Side-chain swaps in a minibinder against a Pasteurellaceae phage tail assembly protein

The binder covers a largely helical surface of a phage tail assembly protein from Pasteurellaceae, where exposed hydrophobic side chains lie among charged ones and a short loop forms one edge. The target sequence may represent a single domain of the protein.

Target: MANAAQQVLTNLRVQTTYKLQYPIALPDGRVIETLDVRRPKGKDFRLLDEKGFDPEKDGVKILRFYIQQLTTLVPEDIDELDAADIKGLNNLLEDMLIEGKSDK

Starting binder: DRERERAEEMLKEAARILRRLLKQLRELEEQGEEESEEAEEIIRQIEIVLTIILRITQFLLEQEAAQ

Structure prediction before any mutation:
């Protein structure tokens, strides 16, 4: 049945749309211009831990996994992200997590 | 080089903290306390530490790109 009200509430609280600076051209010719980014949950951190990444050596892998968990991108699409958009996504995630009452 | 060494030191410490926090969260889940204030605080700390790790990772990548 329609969960539109529940989805609207979810989008207002836990999901943000990010506009790519450098849209992704997929192999099939489609172009992705925006991403929906959700907030992490405890499940995401448990899955991260289960992957066995070494946070000291595997920071890039962790970043890509984090983006994969929080967006609808598949791993191949994540490889096509521009470095500026990876930085922009990380900044967006920081803003979502800290949700500033303070800008300091 | 000094900034890179400092960043690597910070990364090592942040990684240790992250592993400890993940273990604490798993323990709270096993106790059925995943909705407690303690679990919420652990989650906030995980988010902060992970953001720090990812910032340091981006810094190190930018250092390599700049040569």
């Amino acid at each position: 049945m329609a969960n539109a009200a529940q989805q609207v509430l979810t989008n207002l609280r836990v999901q943000t749309t990010y506009k790519l600076q450098y849209p992704i051209a997929l192999p099939d010719g489609r172009v992705i211009e925006t991403l929906d980014v959700r907030r992490p949950k405890g499940k995401d951190f448990r899955l991260l831990d289960e992957k066995g990444f070494d946070p000291e050596k595997d920071g890039v892998k962790i970043l890509r996994f984090y983006i994969q968990q929080l967006t609808t991108l598949v791993p191949e699409d994540i490889d096509e992200l521009d470095a500026a958009d990876i930085k922009g996504l990380n900044n967006l995630l920081e803003d979502m997590l800290i949700e500033g009452k303070s800008d300091k | 080089d000094r900034e890179r060494e400092r960043a690597e030191e910070m990364l090592k410490e942040a990684a240790r903290i992250l592993r400890r926090l993940l273990k604490q969260l798993r323990e709270l889940e096993e106790q059925g306390e995943e909705e407690s204030e303690e679990a919420e605080e652990i989650i906030r700390q995980i988010e902060i530490v992970l953001t720090i790790i990812l910032r340091i990772t981006q810094f190190l990548l930018e250092q390599e790109a700049a040569q």

All structures and outcomes described here are computed, and none has been measured in an experiment.

The binder has 67 residues arranged in two helices. Helix 1 runs past the target's Pro55 and Glu56 loop toward Asp49 and Arg46. Helix 2 lies across the target's Phe45, Leu63, Tyr66 and Leu97 and reaches Lys87 and Glu94. Every swap is made in the binder, and each mutant is compared with the template, the best design up to that point.

With E47R in place, the target is predicted to be engaged better than by the starting binder. The original helix 2 glutamate rests against the target's Phe45 and Leu97. Arginine keeps both contacts, reaches Gly100 and hydrogen-bonds to the backbone of Met96. Its length and ability to donate hydrogen bonds probably outweigh its closeness to the target's positive Arg39. This mutant becomes the template.

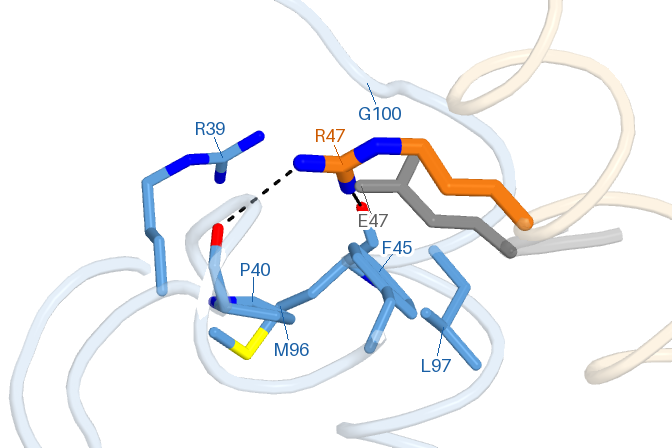
E47R, with the old side chain in gray, the new one in orange and target residues, including Arg39, Phe45, Met96 and Leu97, in blue. Here and below, any dashes link polar atoms that lie close in one sampled model; the text goes by what most predictions agree on, which may be fewer bonds.

When it comes to K12F, predicted binding gets worse. Lysine and phenylalanine at this helix 1 position both lie against the target's Glu56, so the contacts do not explain the decline. Lys12 stays.

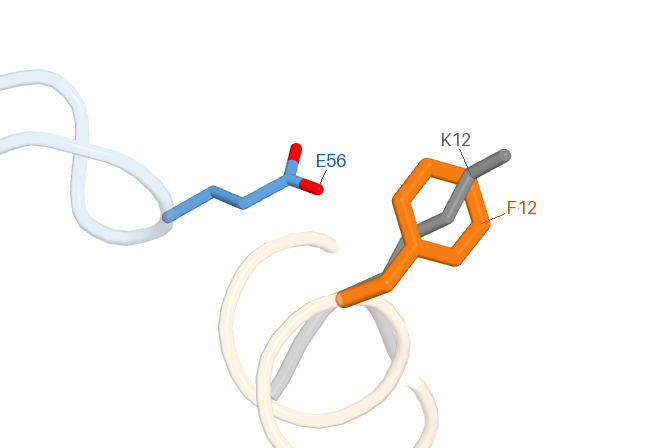
K12F beside the target's Glu56.

If the binder undergoes E29D, its complex with the target is expected to form more readily. At the end of helix 1, both acids form a salt bridge with the target's Arg46, but with aspartate the binder's loop residue Glu34 also gains a backbone hydrogen bond to that arginine. The shorter side chain may let the loop settle closer. Asp29 joins the template.

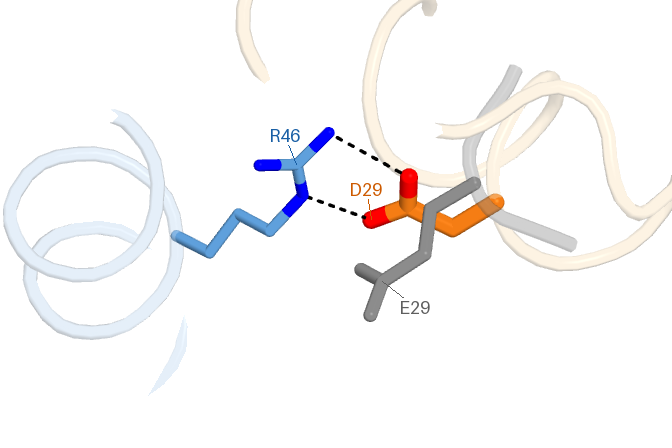
E29D beside the target's Arg46.

With L50R, modelled binding comes out far weaker than for the template. The binder's Leu50, in the middle of helix 2, nestles against the target's Phe45, Leu48 and Tyr66, whereas the mutant cannot be placed reliably on the target. Burying a charge in this hydrophobic patch is the likely cost, and leucine is kept.

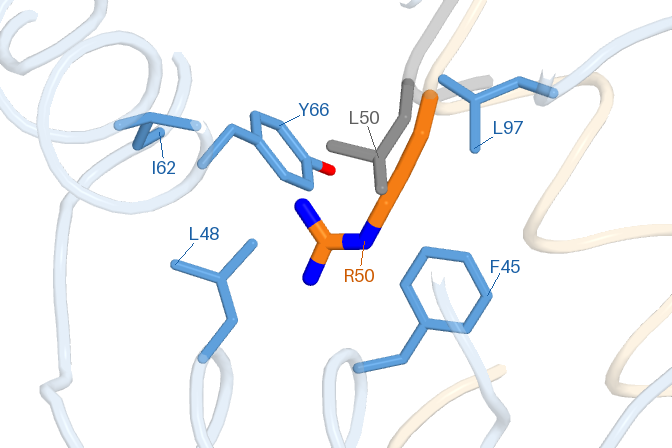
L50R among the target's Phe45, Leu48, Ile62, Tyr66 and Leu97.

With K12R/R19L/L22F/Q58M in place, the model has the target engaged better than by the template. On helix 1, Arg12 adds a salt bridge to the target's Glu56, Leu19 gives up one to Asp54 while staying against Pro55, and Phe22 touches Leu48 as well as Asp49. On helix 2, Met58 keeps the contact with the target's Lys87 and adds Asn90. The gain cannot be assigned to any one swap, and all four pass into the template.

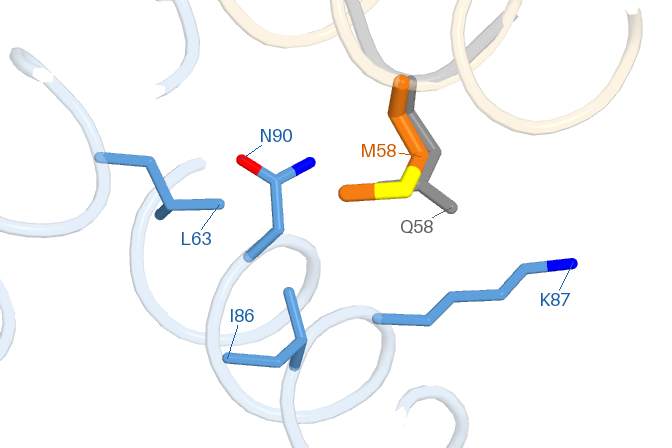
Q58M with the target's Leu63, Ile86, Lys87 and Asn90.

As for R12Y/R26M/A39S/M58Q, computed binding gets much worse, and no dependable binding arrangement emerges. The swaps remove the arginines that pair with the target's Glu56 and Asp49, replace the methionine against Lys87 and Asn90, and alter an alanine that only grazes Arg46. Losing two salt bridges together may contribute, but the effects cannot be separated here. None of the swaps is retained.

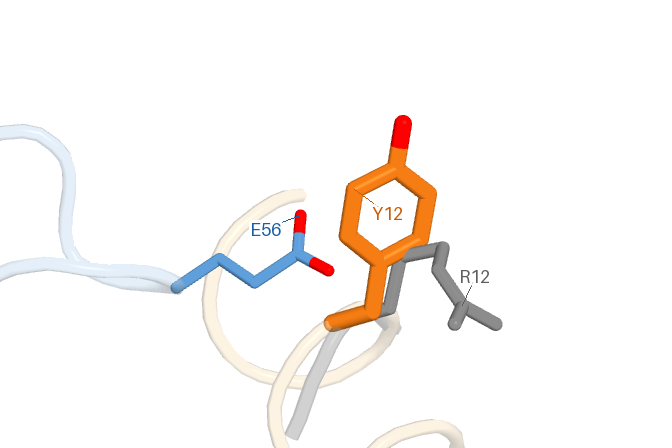
R12Y near the target's Glu56, with the mutant laid onto the template's pose.

If the binder undergoes I43E, the complex is predicted to form about as readily. Like isoleucine, the helix 2 glutamate lies on the target's Phe45, and it adds a salt bridge to Arg46. The binder's Arg47, however, loses its hydrogen bond to the target's Met96 backbone, so gain and loss may cancel. The template keeps Ile43.

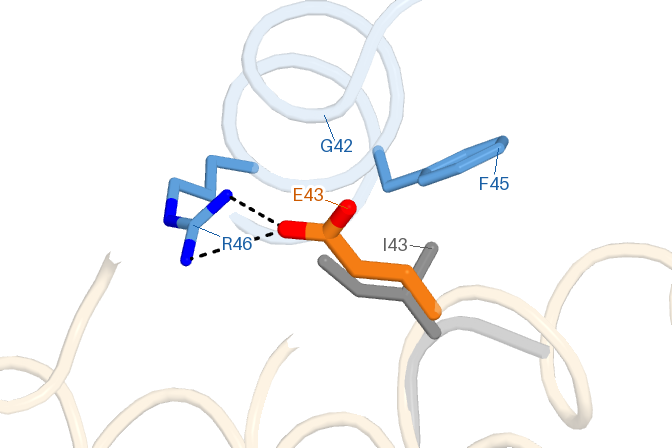
I43E with the target's Gly42, Phe45 and Arg46.

With A15S, predicted binding comes out about equal to the template's. Both small side chains fit between helix 1 and the target's Pro55 and Glu56. Serine adds a hydrogen bond to the Glu56 backbone, which perhaps only repays the cost of taking its hydroxyl out of water. Alanine remains.

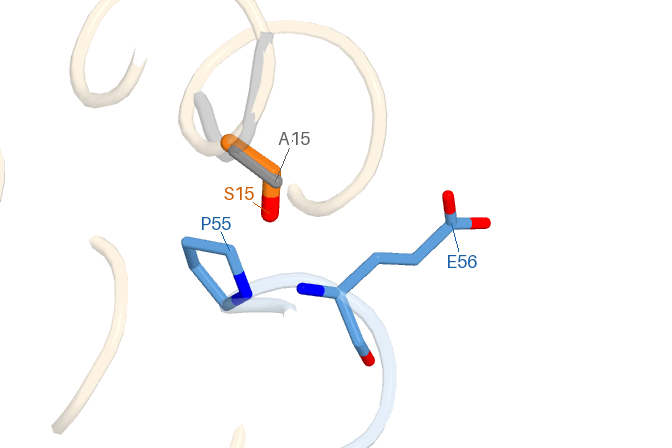
A15S against the target's Pro55 and Glu56.

With F22Q in place, the target is expected to be engaged about as well as by the template. Glutamine holds the contact with the target's Asp49 but loses Leu48, and the binder's Arg47 loses a hydrogen bond to the target's Pro40 backbone. An aromatic ring appears unnecessary here, though the template retains Phe22.

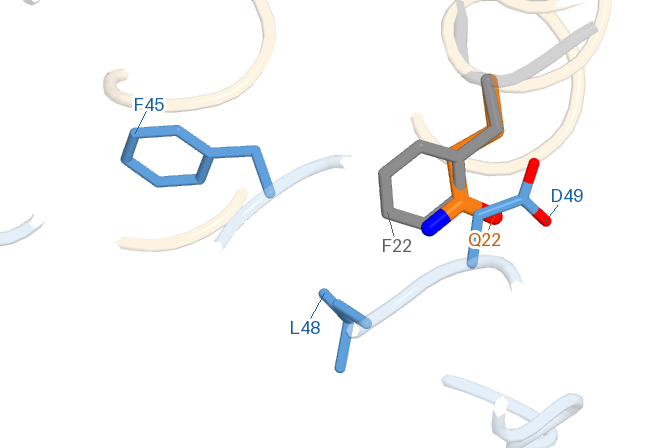
F22Q with the target's Phe45, Leu48 and Asp49.

In the case of R47S, modelled binding gets worse. In the template, Arg47 lies along the target's Phe45, Leu97 and Gly100 and hydrogen-bonds to the backbones of Pro40, Met96 and Leu97. Serine merely touches Leu97 and is probably too short to span the site, so arginine stays.

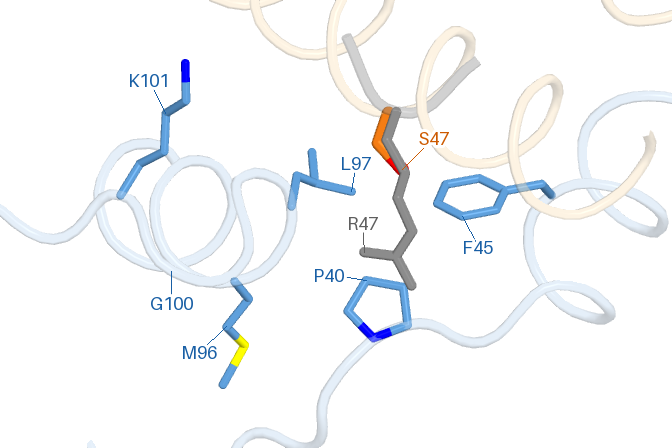
R47S with the target's Pro40, Phe45, Met96, Leu97 and Gly100.

If the binder undergoes L25A, the complex is predicted to form less readily. Leu25 on helix 1 leans on the target's Arg46, while alanine makes no lasting target contact, and the backbone hydrogen bond between the binder's Glu34 and Arg46 disappears. The leucine plausibly steadies that arginine for its polar partners, and it is kept.

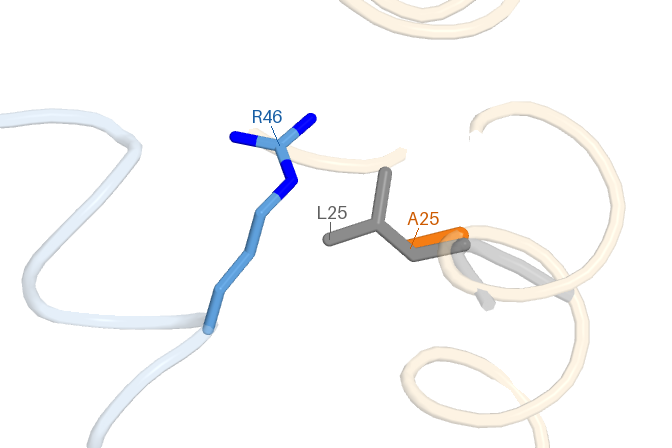
L25A beside the target's Arg46.

With A15V/L25H/E34L/L54Y, computed binding comes out far weaker than for the template, with no credible placement on the target. The swaps affect the alanine against the target's Pro55 and Glu56, two residues that hold its Arg46, and the helix 2 leucine against its Leu63 and Leu93. Crowding by valine or tyrosine is possible, as is disruption around Arg46, but no single cause can be identified. The template is unchanged.

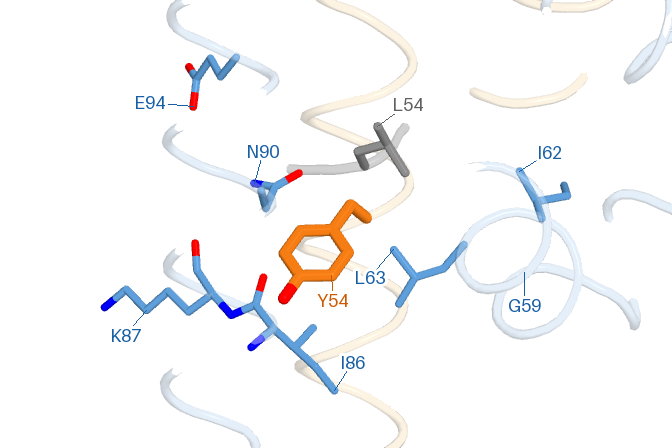
L54Y with the target's Gly59, Ile62, Leu63, Lys87, Asn90 and Glu94.

With R47Q in place, the model has the target engaged about as well as by the template. Glutamine still covers the target's Phe45 and Leu97 but lacks arginine's backbone hydrogen bonds. Nearby packing adjusts, with the binder's Leu54 trading the target's Leu93 for Tyr66 and its Phe22 reaching Phe45. Those hydrogen bonds thus seem dispensable when a fairly long, neutral polar side chain fills the site. Arg47 remains.

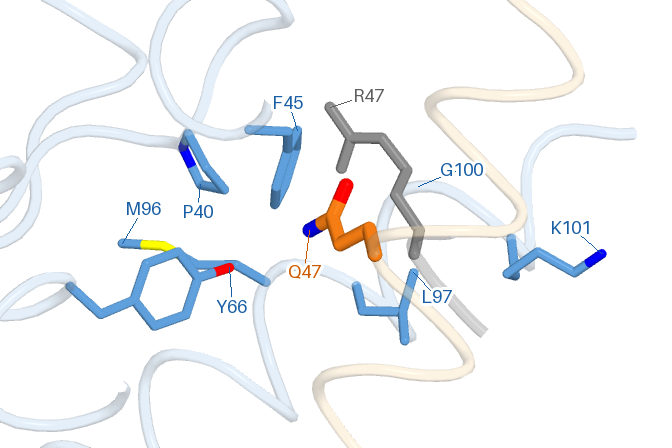
R47Q with the target's Pro40, Phe45, Tyr66, Met96 and Leu97.

When it comes to F22S, predicted binding gets much worse. Serine hydrogen-bonds to the backbones of the target's Phe45, Arg46 and Asp49, but the Leu48 contact goes and the binder shifts. Its Leu11 and Ala15 leave the target's Glu56, and its Leu18 leaves Pro55. Since glutamine is tolerated, the trouble is probably size: a larger side chain may keep helix 1 suitably spaced from the target. Phe22 stays.

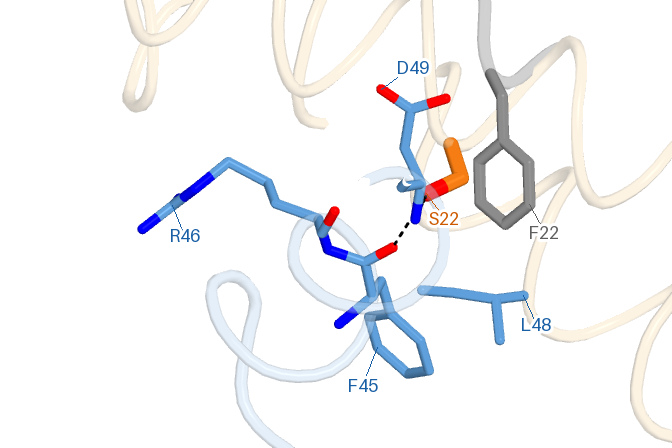
F22S with the target's Phe45, Arg46, Leu48 and Asp49.

If the binder undergoes R47L, the complex is expected to form less readily. Leucine touches the target's Phe45 and Leu97 and loses the backbone hydrogen bonds, much as glutamine does, so the contacts do not clearly account for their different outcomes. A branched, nonpolar side chain may be a poorer match for the nearby target backbone. The swap is dropped.

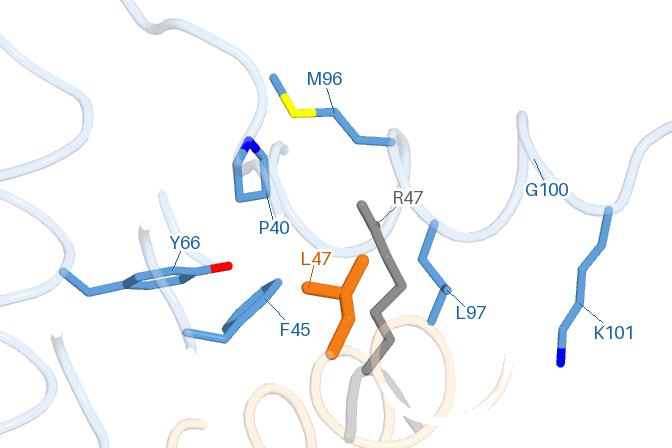
R47L with the target's Pro40, Phe45, Tyr66, Met96 and Leu97.

With L54M, modelled binding comes out about equal to the template's. Methionine keeps the contact with the target's Leu63 but not with Leu93. A flexible hydrophobic side chain of similar size apparently serves as well, and the template keeps leucine.

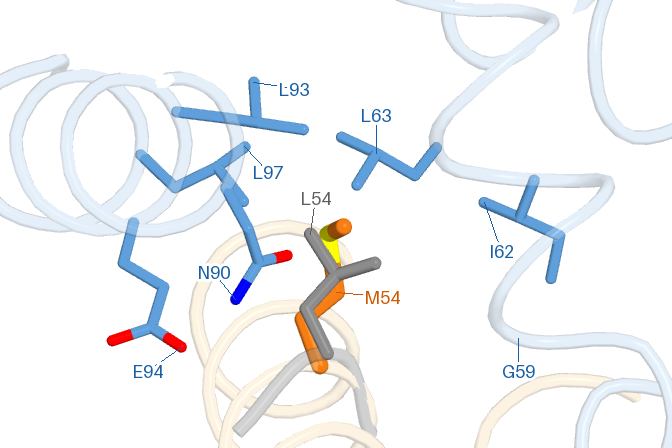
L54M with the target's Ile62, Leu63, Asn90, Leu93 and Leu97.

With L18E/L19Q/R44Y/R47L in place, the target is predicted to be engaged far less well than by the template. Glu18 brings a charge against the target's Pro55, Gln19 only skims Asp54 and Pro55, and position 44 stays marginal, brushing Leu97 instead of Lys101. Leu47 again lacks the backbone hydrogen bonds. R47L is unfavorable alone, and the larger drop here may reflect poorer hydrophobic cover of the proline. None is carried forward.

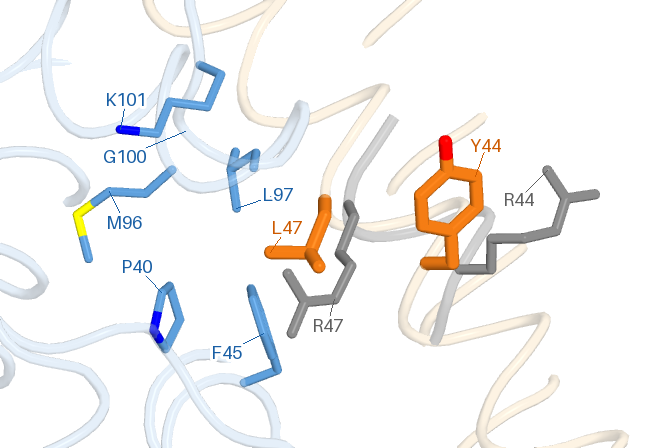
R47L and R44Y with the target's Pro40, Phe45, Met96, Leu97 and Lys101.

As for F22L, computed binding stays about where it was. Leucine touches the target's Leu48 and Asp49 just as phenylalanine does, although the binder's Arg26 and Leu50 lose some packing with these residues. This fits a need for moderate bulk and suggests that L22F is not essential to the earlier combined gain. Phe22 is retained.

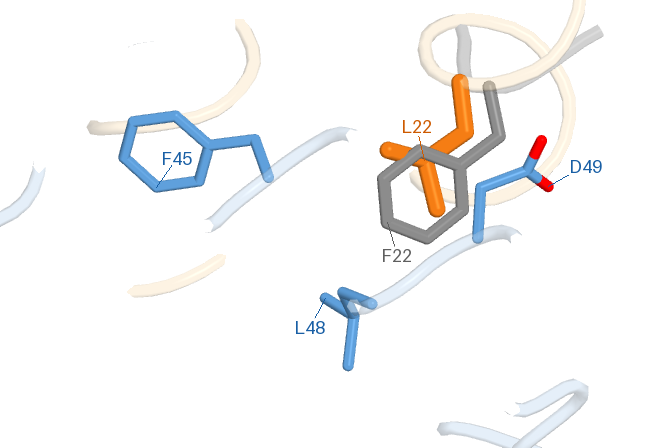
F22L with the target's Phe45, Leu48 and Asp49.

If the binder undergoes R12Y, the complex is predicted to form about as readily. Tyrosine remains against the target's Glu56 without the salt bridge, which therefore seems optional. This swap alone does not account for the steep decline of R12Y/R26M/A39S/M58Q. Why tyrosine is tolerated while phenylalanine fares worse is unclear, and the two are tested in different templates. Arg12 stays.

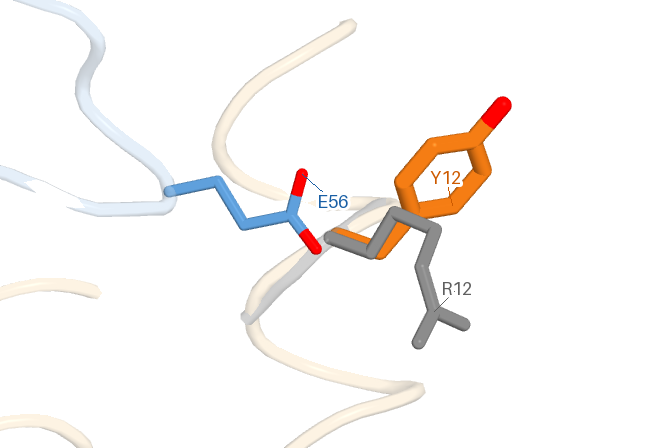
R12Y beside the target's Glu56.

The best design overall carries K12R/R19L/L22F/E29D/E47R/Q58M. It is predicted to bind far better than the starting binder, and its interface is modelled with confidence.

Final binder: DRERERAEEMLREAARILLRLFKQLRELDEQGEEESEEAEEIIRQIRIVLTIILRITMFLLEQEAAQ

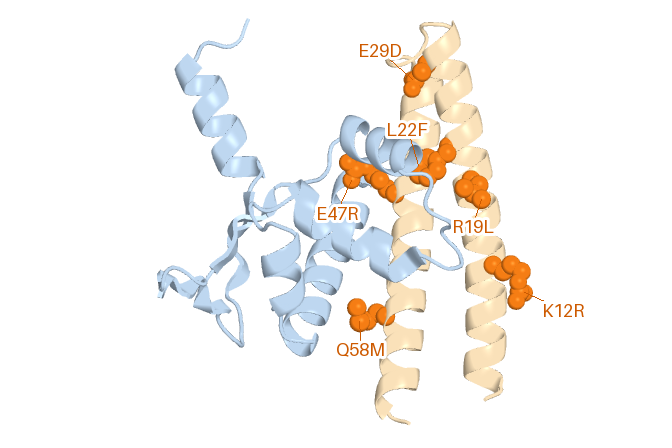
The final complex, with the target in pale blue, the binder in pale orange and the side chains that differ from the start as orange spheres.

For this target, the predictions favor a hydrophobic center on helix 2, with leucine at binder position 50 against the target's Phe45, Leu48 and Tyr66, and leucine or methionine at 54 against its Leu63. Position 47 does best with arginine or glutamine lying over the target's Phe45 and Leu97. The target's Arg46 is best served by the binder's Leu25 and Asp29 together, and position 22 needs the bulk of phenylalanine, leucine or glutamine beside the target's Asp49. Positions 12, 15 and 43 allow some variation, and an added polar contact there brings no assured gain. The binder's Leu18, Leu19, Arg26 and Met58 are reasonable to keep, though they are varied only in combination. The predictions argue against arginine at 50, serine at 22, alanine at 25, phenylalanine at 12, and glutamate, serine or leucine at 47.